Side-chain substitutions in a minibinder against a Sphingobacteriaceae rhodanese domain-containing protein

The binder covers a surface made mostly of loops on this rhodanese domain-containing protein, where small nonpolar side chains and exposed backbone are bordered by charged residues. No experiment was performed, and all structures and effects on binding are computational predictions.

Target sequence: MKKIIFKTFLAALVVISASLNSVAQTSPVAIPVPGLNNPWSNSQLLEPADLAANIKAGGTKTPLILNIGAVEDIKGAQHIGAVSNAETLEKLKKTVAALPKNTEIVIYCGCCPFAKCPNIRPAFNELIKAGFTNVKLLNLPTNLKTNWISKGYPLAKE

Starting binder sequence: SIRERKRELRSEMRDIRQEIVFVEEAIRELRREGTPESREEIADLEDMLEMLEERLRRIRRKYRRA

Predicted structure:
Amino acid sequence: MKKIIFKTFLAALVVISASLNSVAQTSPVAIPVPGLNNPWSNSQLLEPADLAANIKAGGTKTPLILNIGAVEDIKGAQHIGAVSNAETLEKLKKTVAALPKNTEIVIYCGCCPFAKCPNIRPAFNELIKAGFTNVKLLNLPTNLKTNWISKGYPLAKE
Amino acid sequence: SIRERKRELRSEMRDIRQEIVFVEEAIRELRREGTPESREEIADLEDMLEMLEERLRRIRRKYRRA
Repeated sequence: MKKIIFKTFLAALVVISASLNSVAQTSPVAIPVPGLNNPWSNSQLLEPADLAANIKAGGTKTPLILNIGAVEDIKGAQHIGAVSNAETLEKLKKTVAALPKNTEIVIYCGCCPFAKCPNIRPAFNELIKAGFTNVKLLNLPTNLKTNWISKGYPLAKE
Repeated sequence: SIRERKRELRSEMRDIRQEIVFVEEAIRELRREGTPESREEIADLEDMLEMLEERLRRIRRKYRRA
């Protein structure tokens, strides 16, 4: 990984760029799963660093964070569970039933990339079907460990 | 209530076990593909599997103590 710390490293960039043309850079680009597309726009994705900053600030503007998978709870998250299970999907429906439809909701699965996760699409689709207009996904391109825990971002206490 | 707490912990253990099975199946599928990209994906899933197994142990202990 190369930090951008030199104003005059243009020659180094040319050499690194020639090398990187043959090798993937350390950019945030996730490796796509064949035959699957990410249907969500950038405006529907919430970056981990931004959510972590909101949580650490402790403000009233923190979205409703729903853990709709089986991994650890992010600090402040409400634990729903793995919604690929029908009973757990019903728990999600009941949990949000009385909420205003403009509630900002952030969902995450965290096991794996979006394309592989069995929980993220059923949860998103259910919330849209229920009429929520401000649903976002926490952008975990690899998993909760790599994109949240290893960054030092806060988890719920046990 | 104690009964409600135990029910919630049982549900959580079920979810974790199901996710473990899912991750194990995903690893097997990637091993059949055998690409260089699959090796990195497998390593990420193996790290997640270890985390899920540790989480399952922690939740099981909470259930016994409740």

The binder's first helix lies across target Ala70, Ala82, Cys111 and Pro118. Its second helix runs from target Thr142 and Lys145 past Val71 to the acidic Glu72 and Glu158. Below, residues numbered up to 66 belong to the binder and all higher numbers to the target. Each mutant is made from the best design so far, initially the starting sequence, and compared with it.

The first mutant, Arg55 to His, ranks worse. Arginine donates a hydrogen bond to the backbone of target Ala70 while resting against Val71 and Glu72. Histidine keeps the packing but loses the bond, probably because it is shorter. It is also mostly uncharged, a poorer match for this acidic edge.

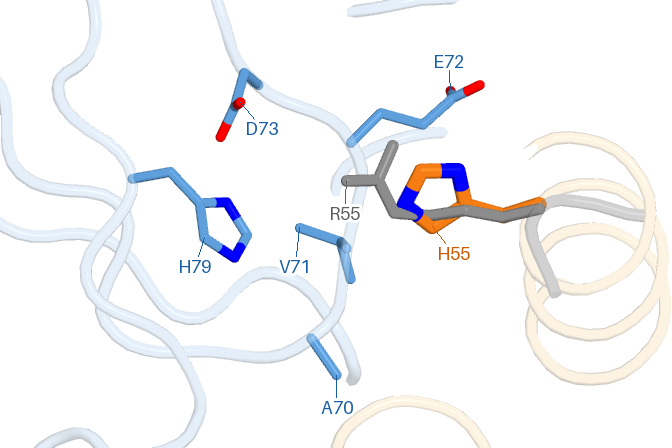
Arg55 to His beside target Ala70, Val71 and Glu72, with the old side chain gray, the new one orange and target residues blue. In every panel, a dashed line is a polar contact in that particular model; some don't hold up in repeat predictions, and the text doesn't count them.

Ile16 to Phe is predicted to destabilize the complex greatly. Isoleucine only grazes target Ala70, and the mutant has no reliable docked arrangement. There may be too little room for an aromatic ring, although so slight a contact does not establish the cause.

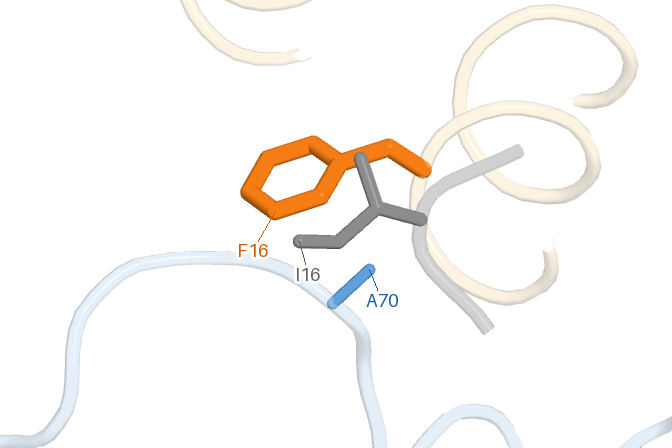
Ile16 to Phe near target Ala70.

Combining Asp15 to Ala with Glu19 to Lys ranks far worse. Asp15 hydrogen-bonds to the backbone of target Ala82, and Glu19 lies against Ala70 and Cys111. The mutant cannot be placed with confidence. Alanine cannot make that bond and lysine reverses a charge, so either could be responsible.

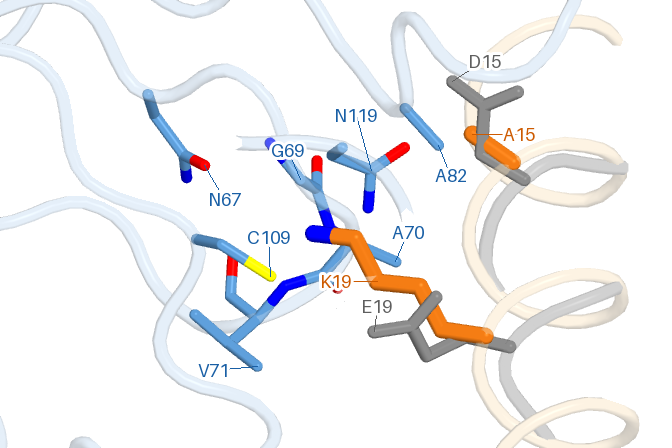
Asp15 to Ala and Glu19 to Lys near target Ala70 and Ala82, with the mutant laid onto the earlier design's pose.

With Met48 to Glu, Met51 to Leu and Lys62 to Tyr, the predicted complex is much less stable. Glu48 gains a hydrogen bond to the backbone of target Lys145 but gives up methionine's packing against Val71, Cys111 and Asn143. Leu51 keeps Lys145 and loses Ile149, while Tyr62 turns a faint contact with Glu158 into a hydrogen bond. The polar gains apparently fail to repay the lost nonpolar contact.

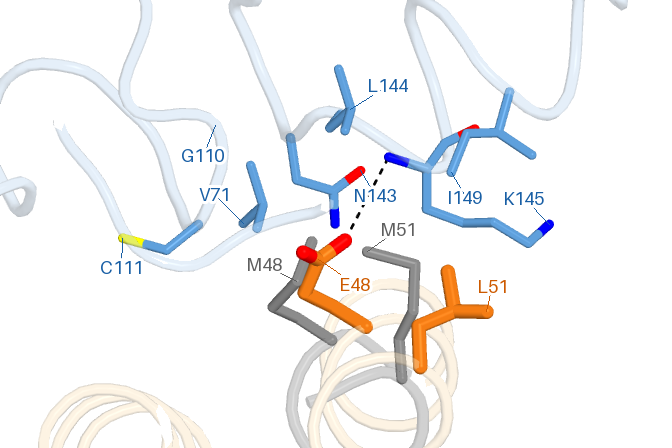
Met48 to Glu and Met51 to Leu among target Val71, Cys111, Lys145 and Ile149.

The mutant carrying Asp15 to Thr, Leu45 to Asn and Met48 to Trp ranks far worse. Its placement is uncertain, so new contacts cannot be read. Threonine may not reproduce the bond to target Ala82, asparagine puts a polar group where leucine brushes Cys111 and Cys112, and tryptophan may crowd methionine's site. These effects cannot be separated.

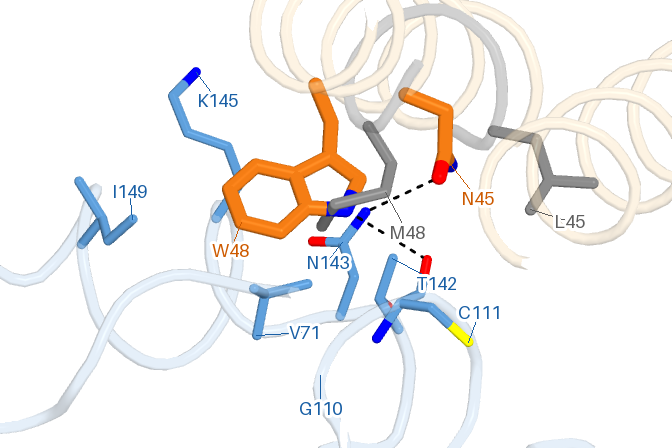
Leu45 to Asn and Met48 to Trp near target Val71, Cys111 and Asn143.

Asp15 to Asn together with Met51 to Asp is predicted to destabilize the complex severely. Again no dependable arrangement emerges. Asparagine keeps the shape of Asp15 without its charge, perhaps weakening the bond to target Ala82, while Asp51 puts a short, charged group where methionine covers Lys145 and Ile149.

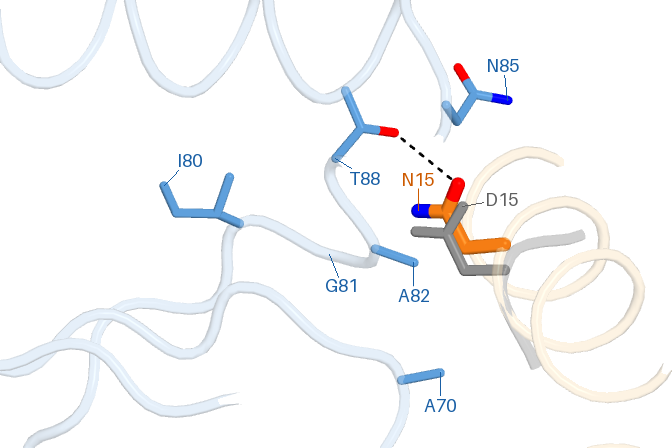
Asp15 to Asn near target Ala82 and Asn85.

Met51 to Trp alone ranks worse. The larger ring retains target Lys145 and Ile149, adds Val71, Glu72, Asn143 and Leu144, and hydrogen-bonds to Glu72. However, binder Asp44 loses its backbone hydrogen bond to Asn143, and Met48 leaves Val71. The extra bulk may disturb the seating of the helix, offsetting its wider contact.

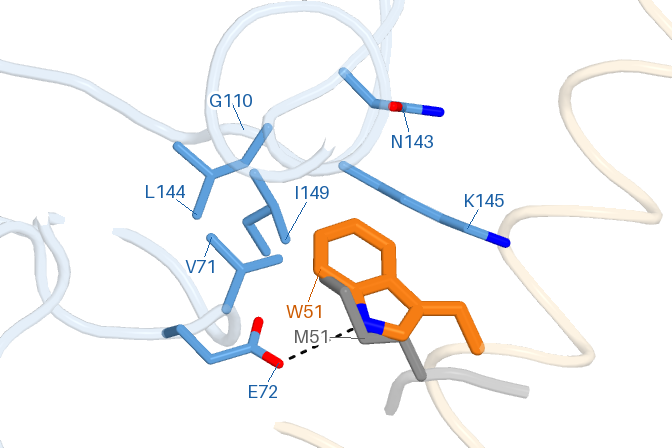
Met51 to Trp among target Val71, Glu72, Lys145 and Ile149.

Ala26 to Glu is predicted to stabilize the complex and is carried forward. Alanine has no persistent target contact, whereas glutamate just reaches Lys116, suggesting a favorable pairing of charges. Elsewhere, binder Asp15 gains a hydrogen bond to Asn85, Phe22 meets Cys111, and Arg58 packs against Glu158, so the benefit may be partly indirect.

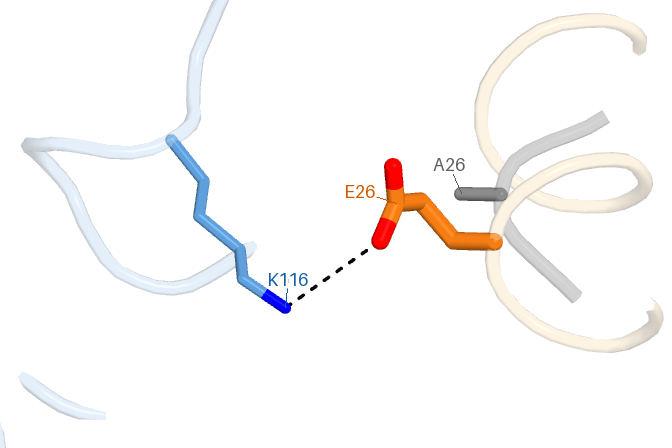
Ala26 to Glu beside target Lys116.

Arg55 to Lys with Arg58 to Lys ranks about the same, and the arginines are retained. Lys55 hydrogen-bonds to the backbone of target Ala70 and Val71, and Lys58 keeps a salt bridge to Glu158, although neither pairs with Glu72 as the arginines do. A long, positive hydrogen-bond donor of either kind seems to serve here.

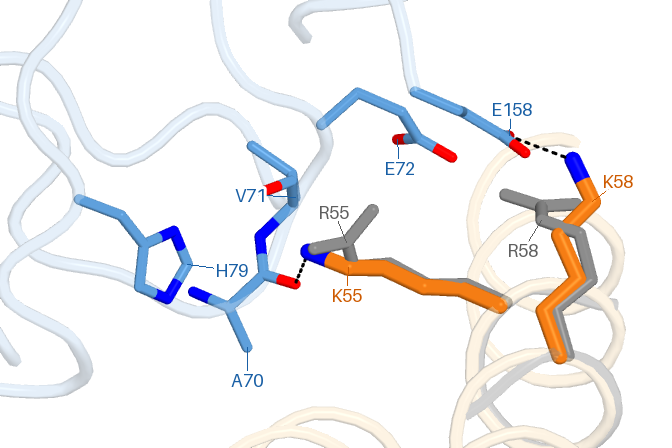
Arg55 to Lys and Arg58 to Lys near target Ala70, Val71, Glu72 and Glu158.

Introducing Ile16 to Lys, Phe22 to Met and Glu26 to Met gives a far worse rank. The binder shifts on the target. Lys16 has no lasting contact, Met22 keeps Pro118 but trades Cys111 for Ala82, and Met26 settles against Cys111, Cys112 and Pro118. Despite new contacts from binder Asp44 and Met48, Asp15 leaves Ala82 and Arg14 loses a hydrogen bond to Thr88. The methionines may draw the first helix away from these polar anchors.

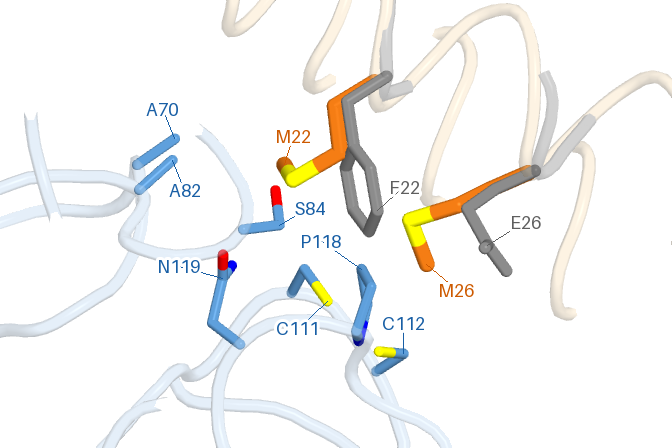
Phe22 to Met and Glu26 to Met near target Ala82, Cys111 and Pro118, with the old binder laid onto the new pose.

Gln18 to Leu leaves predicted stability essentially unchanged and is not kept. Glutamine's hydrogen bond to target Asn85 gives way to a glancing contact. Binder Asp15 also loses its bond to Asn85 while gaining contact with Gly81. The bonds to Asn85 thus appear dispensable, perhaps because water can replace them.

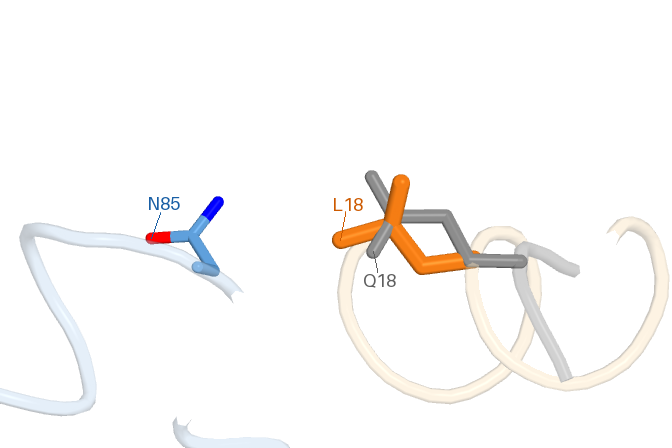
Gln18 to Leu beside target Asn85.

The triple mutant Gln18 to Tyr, Glu19 to Ile and Arg55 to Tyr ranks far worse. Tyr18 exchanges the bond to target Asn85 for light contact with Ser84 and Pro118, and Ile19 occupies glutamate's place against Ala70 and Cys111. Tyr55 still packs but loses the Ala70 backbone bond and the Glu72 salt bridge. The resemblance to His55 suggests this contributes, though the other substitutions may too.

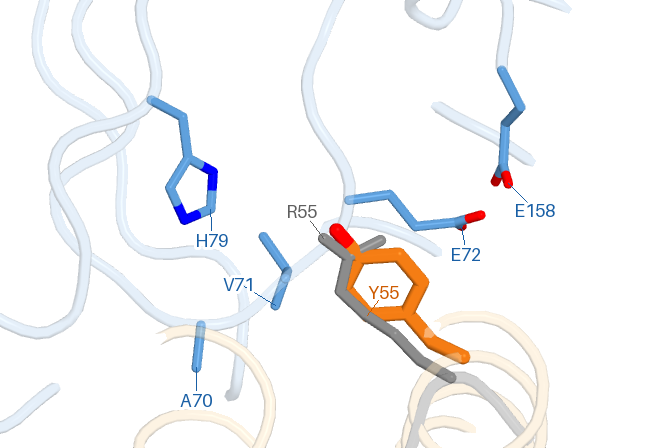
Arg55 to Tyr near target Ala70, Val71 and Glu72.

Glu12 to Met with Glu19 to Ala is predicted to stabilize the complex, making this the best design so far. Methionine rests on target His79, as glutamate does. Ala19 only skims Ala70 and no longer meets Cys111, while binder Asp15 now packs against Ala70. Removing a carboxylate from a fairly nonpolar patch may spare the cost of stripping away its water, but neither substitution is tested alone.

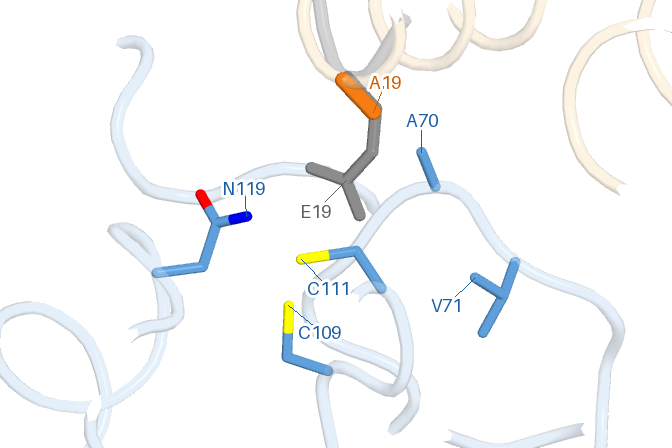
Glu19 to Ala near target Ala70 and Cys111.

Phe22 to Leu paired with Asp44 to Glu ranks worse. Leucine keeps target Pro118 but loses Cys112, whereas either acid at position 44 lies against Thr142. Reduced coverage by the smaller side chain at position 22 is the likelier explanation.

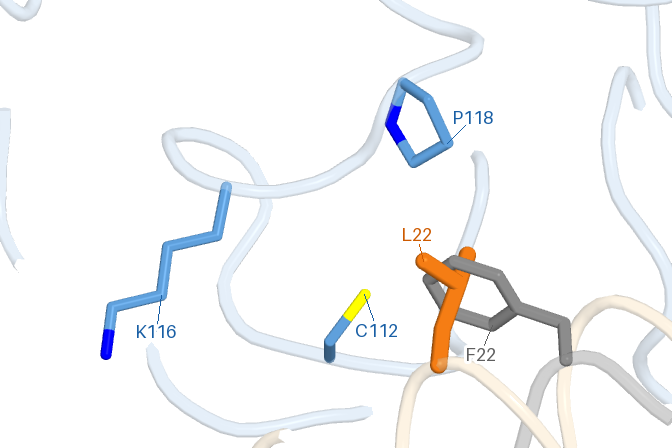
Phe22 to Leu near target Cys112 and Pro118.

Arg14 to Gln plus Arg55 to Gly is predicted to destabilize the complex. Neither new residue holds a target contact, so the salt bridge to Glu87 disappears along with the bond to Ala70 and the packing on Val71 and Glu72. Glycine may also weaken the helix. A new contact between binder Leu45 and Cys112 evidently does not compensate.

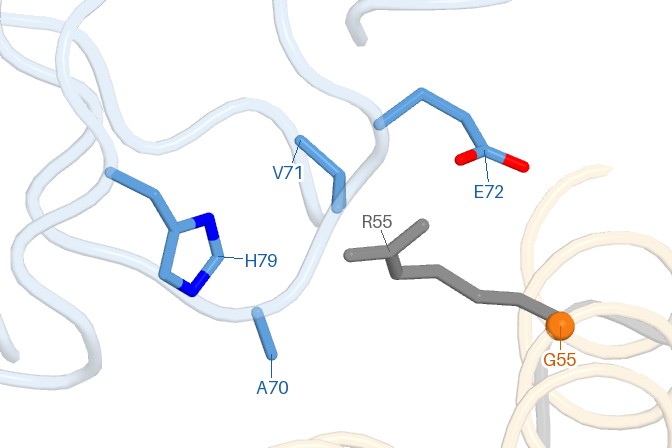
Arg55 to Gly near target Ala70, Val71 and Glu72.

The mutant with Ser11 to Ile, Met51 to His and Arg60 to Gln ranks better and is kept. Positions 11 and 60 have no sustained target contact before or after. His51 gives up Ile149, stays against Lys145, and packs against and hydrogen-bonds to Glu72. Binder Asp47 gains packing on Lys145, while Met12 leaves His79 and Met48 leaves Val71. Trp51 also bonds to Glu72, so the bond alone is no explanation. Histidine may supply it with less crowding, though the other substitutions could act through the binder's fold.

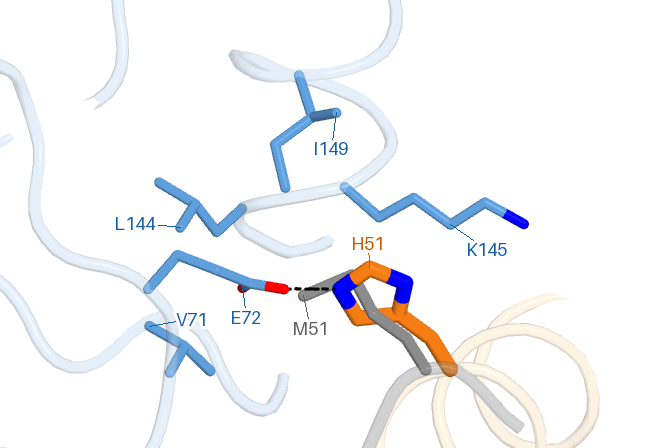
Met51 to His among target Glu72, Lys145 and Ile149.

This last mutant is the best design overall. It ranks far better than the start and has a confidently predicted interface, carrying Ile11, Met12, Ala19, Glu26, His51 and Gln60.

Final binder sequence: SIRERKRELRIMMRDIRQAIVFVEEEIRELRREGTPESREEIADLEDMLEHLEERLRRIQRKYRRA

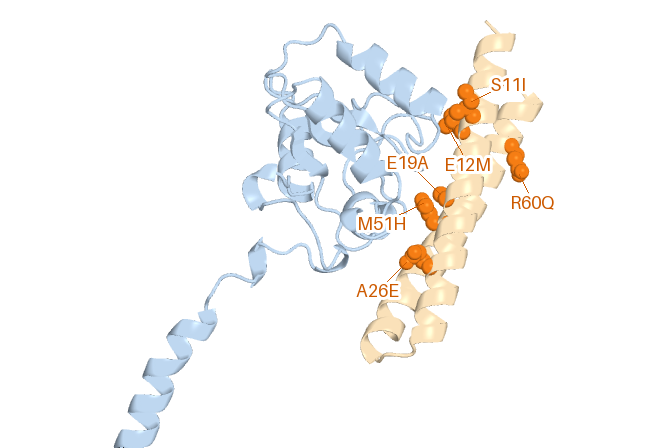
The final complex, with the target pale blue, the binder pale orange and side chains that differ from the start as orange spheres.

The predictions favor a binder with nonpolar packing at the center and complementary charges around it. Phe22 covers target Cys111, Cys112 and Pro118, and Met48 lies against Cys111 and Asn143. Asp15 holds the Ala82 backbone, and every mutant replacing it fares far worse, though always with other substitutions. Position 55 needs a long, positive donor that reaches the Ala70 backbone. Around the rim, binder Arg14 pairs with Glu87 and Arg58 with Glu72, while Glu26 and Glu41 meet Lys116 and Asp47 meets Lys145. Alanine at position 19 and histidine at 51 are favored within the combinations tried, and position 18 tolerates leucine.

The clearest substitutions to avoid are phenylalanine at 16, tryptophan at 51 and histidine at 55. Combined mutants also argue against acids at 48 or 51, a smaller side chain at 22, and tyrosine or glycine at 55. Added contacts are not expected to help when they displace the existing anchors.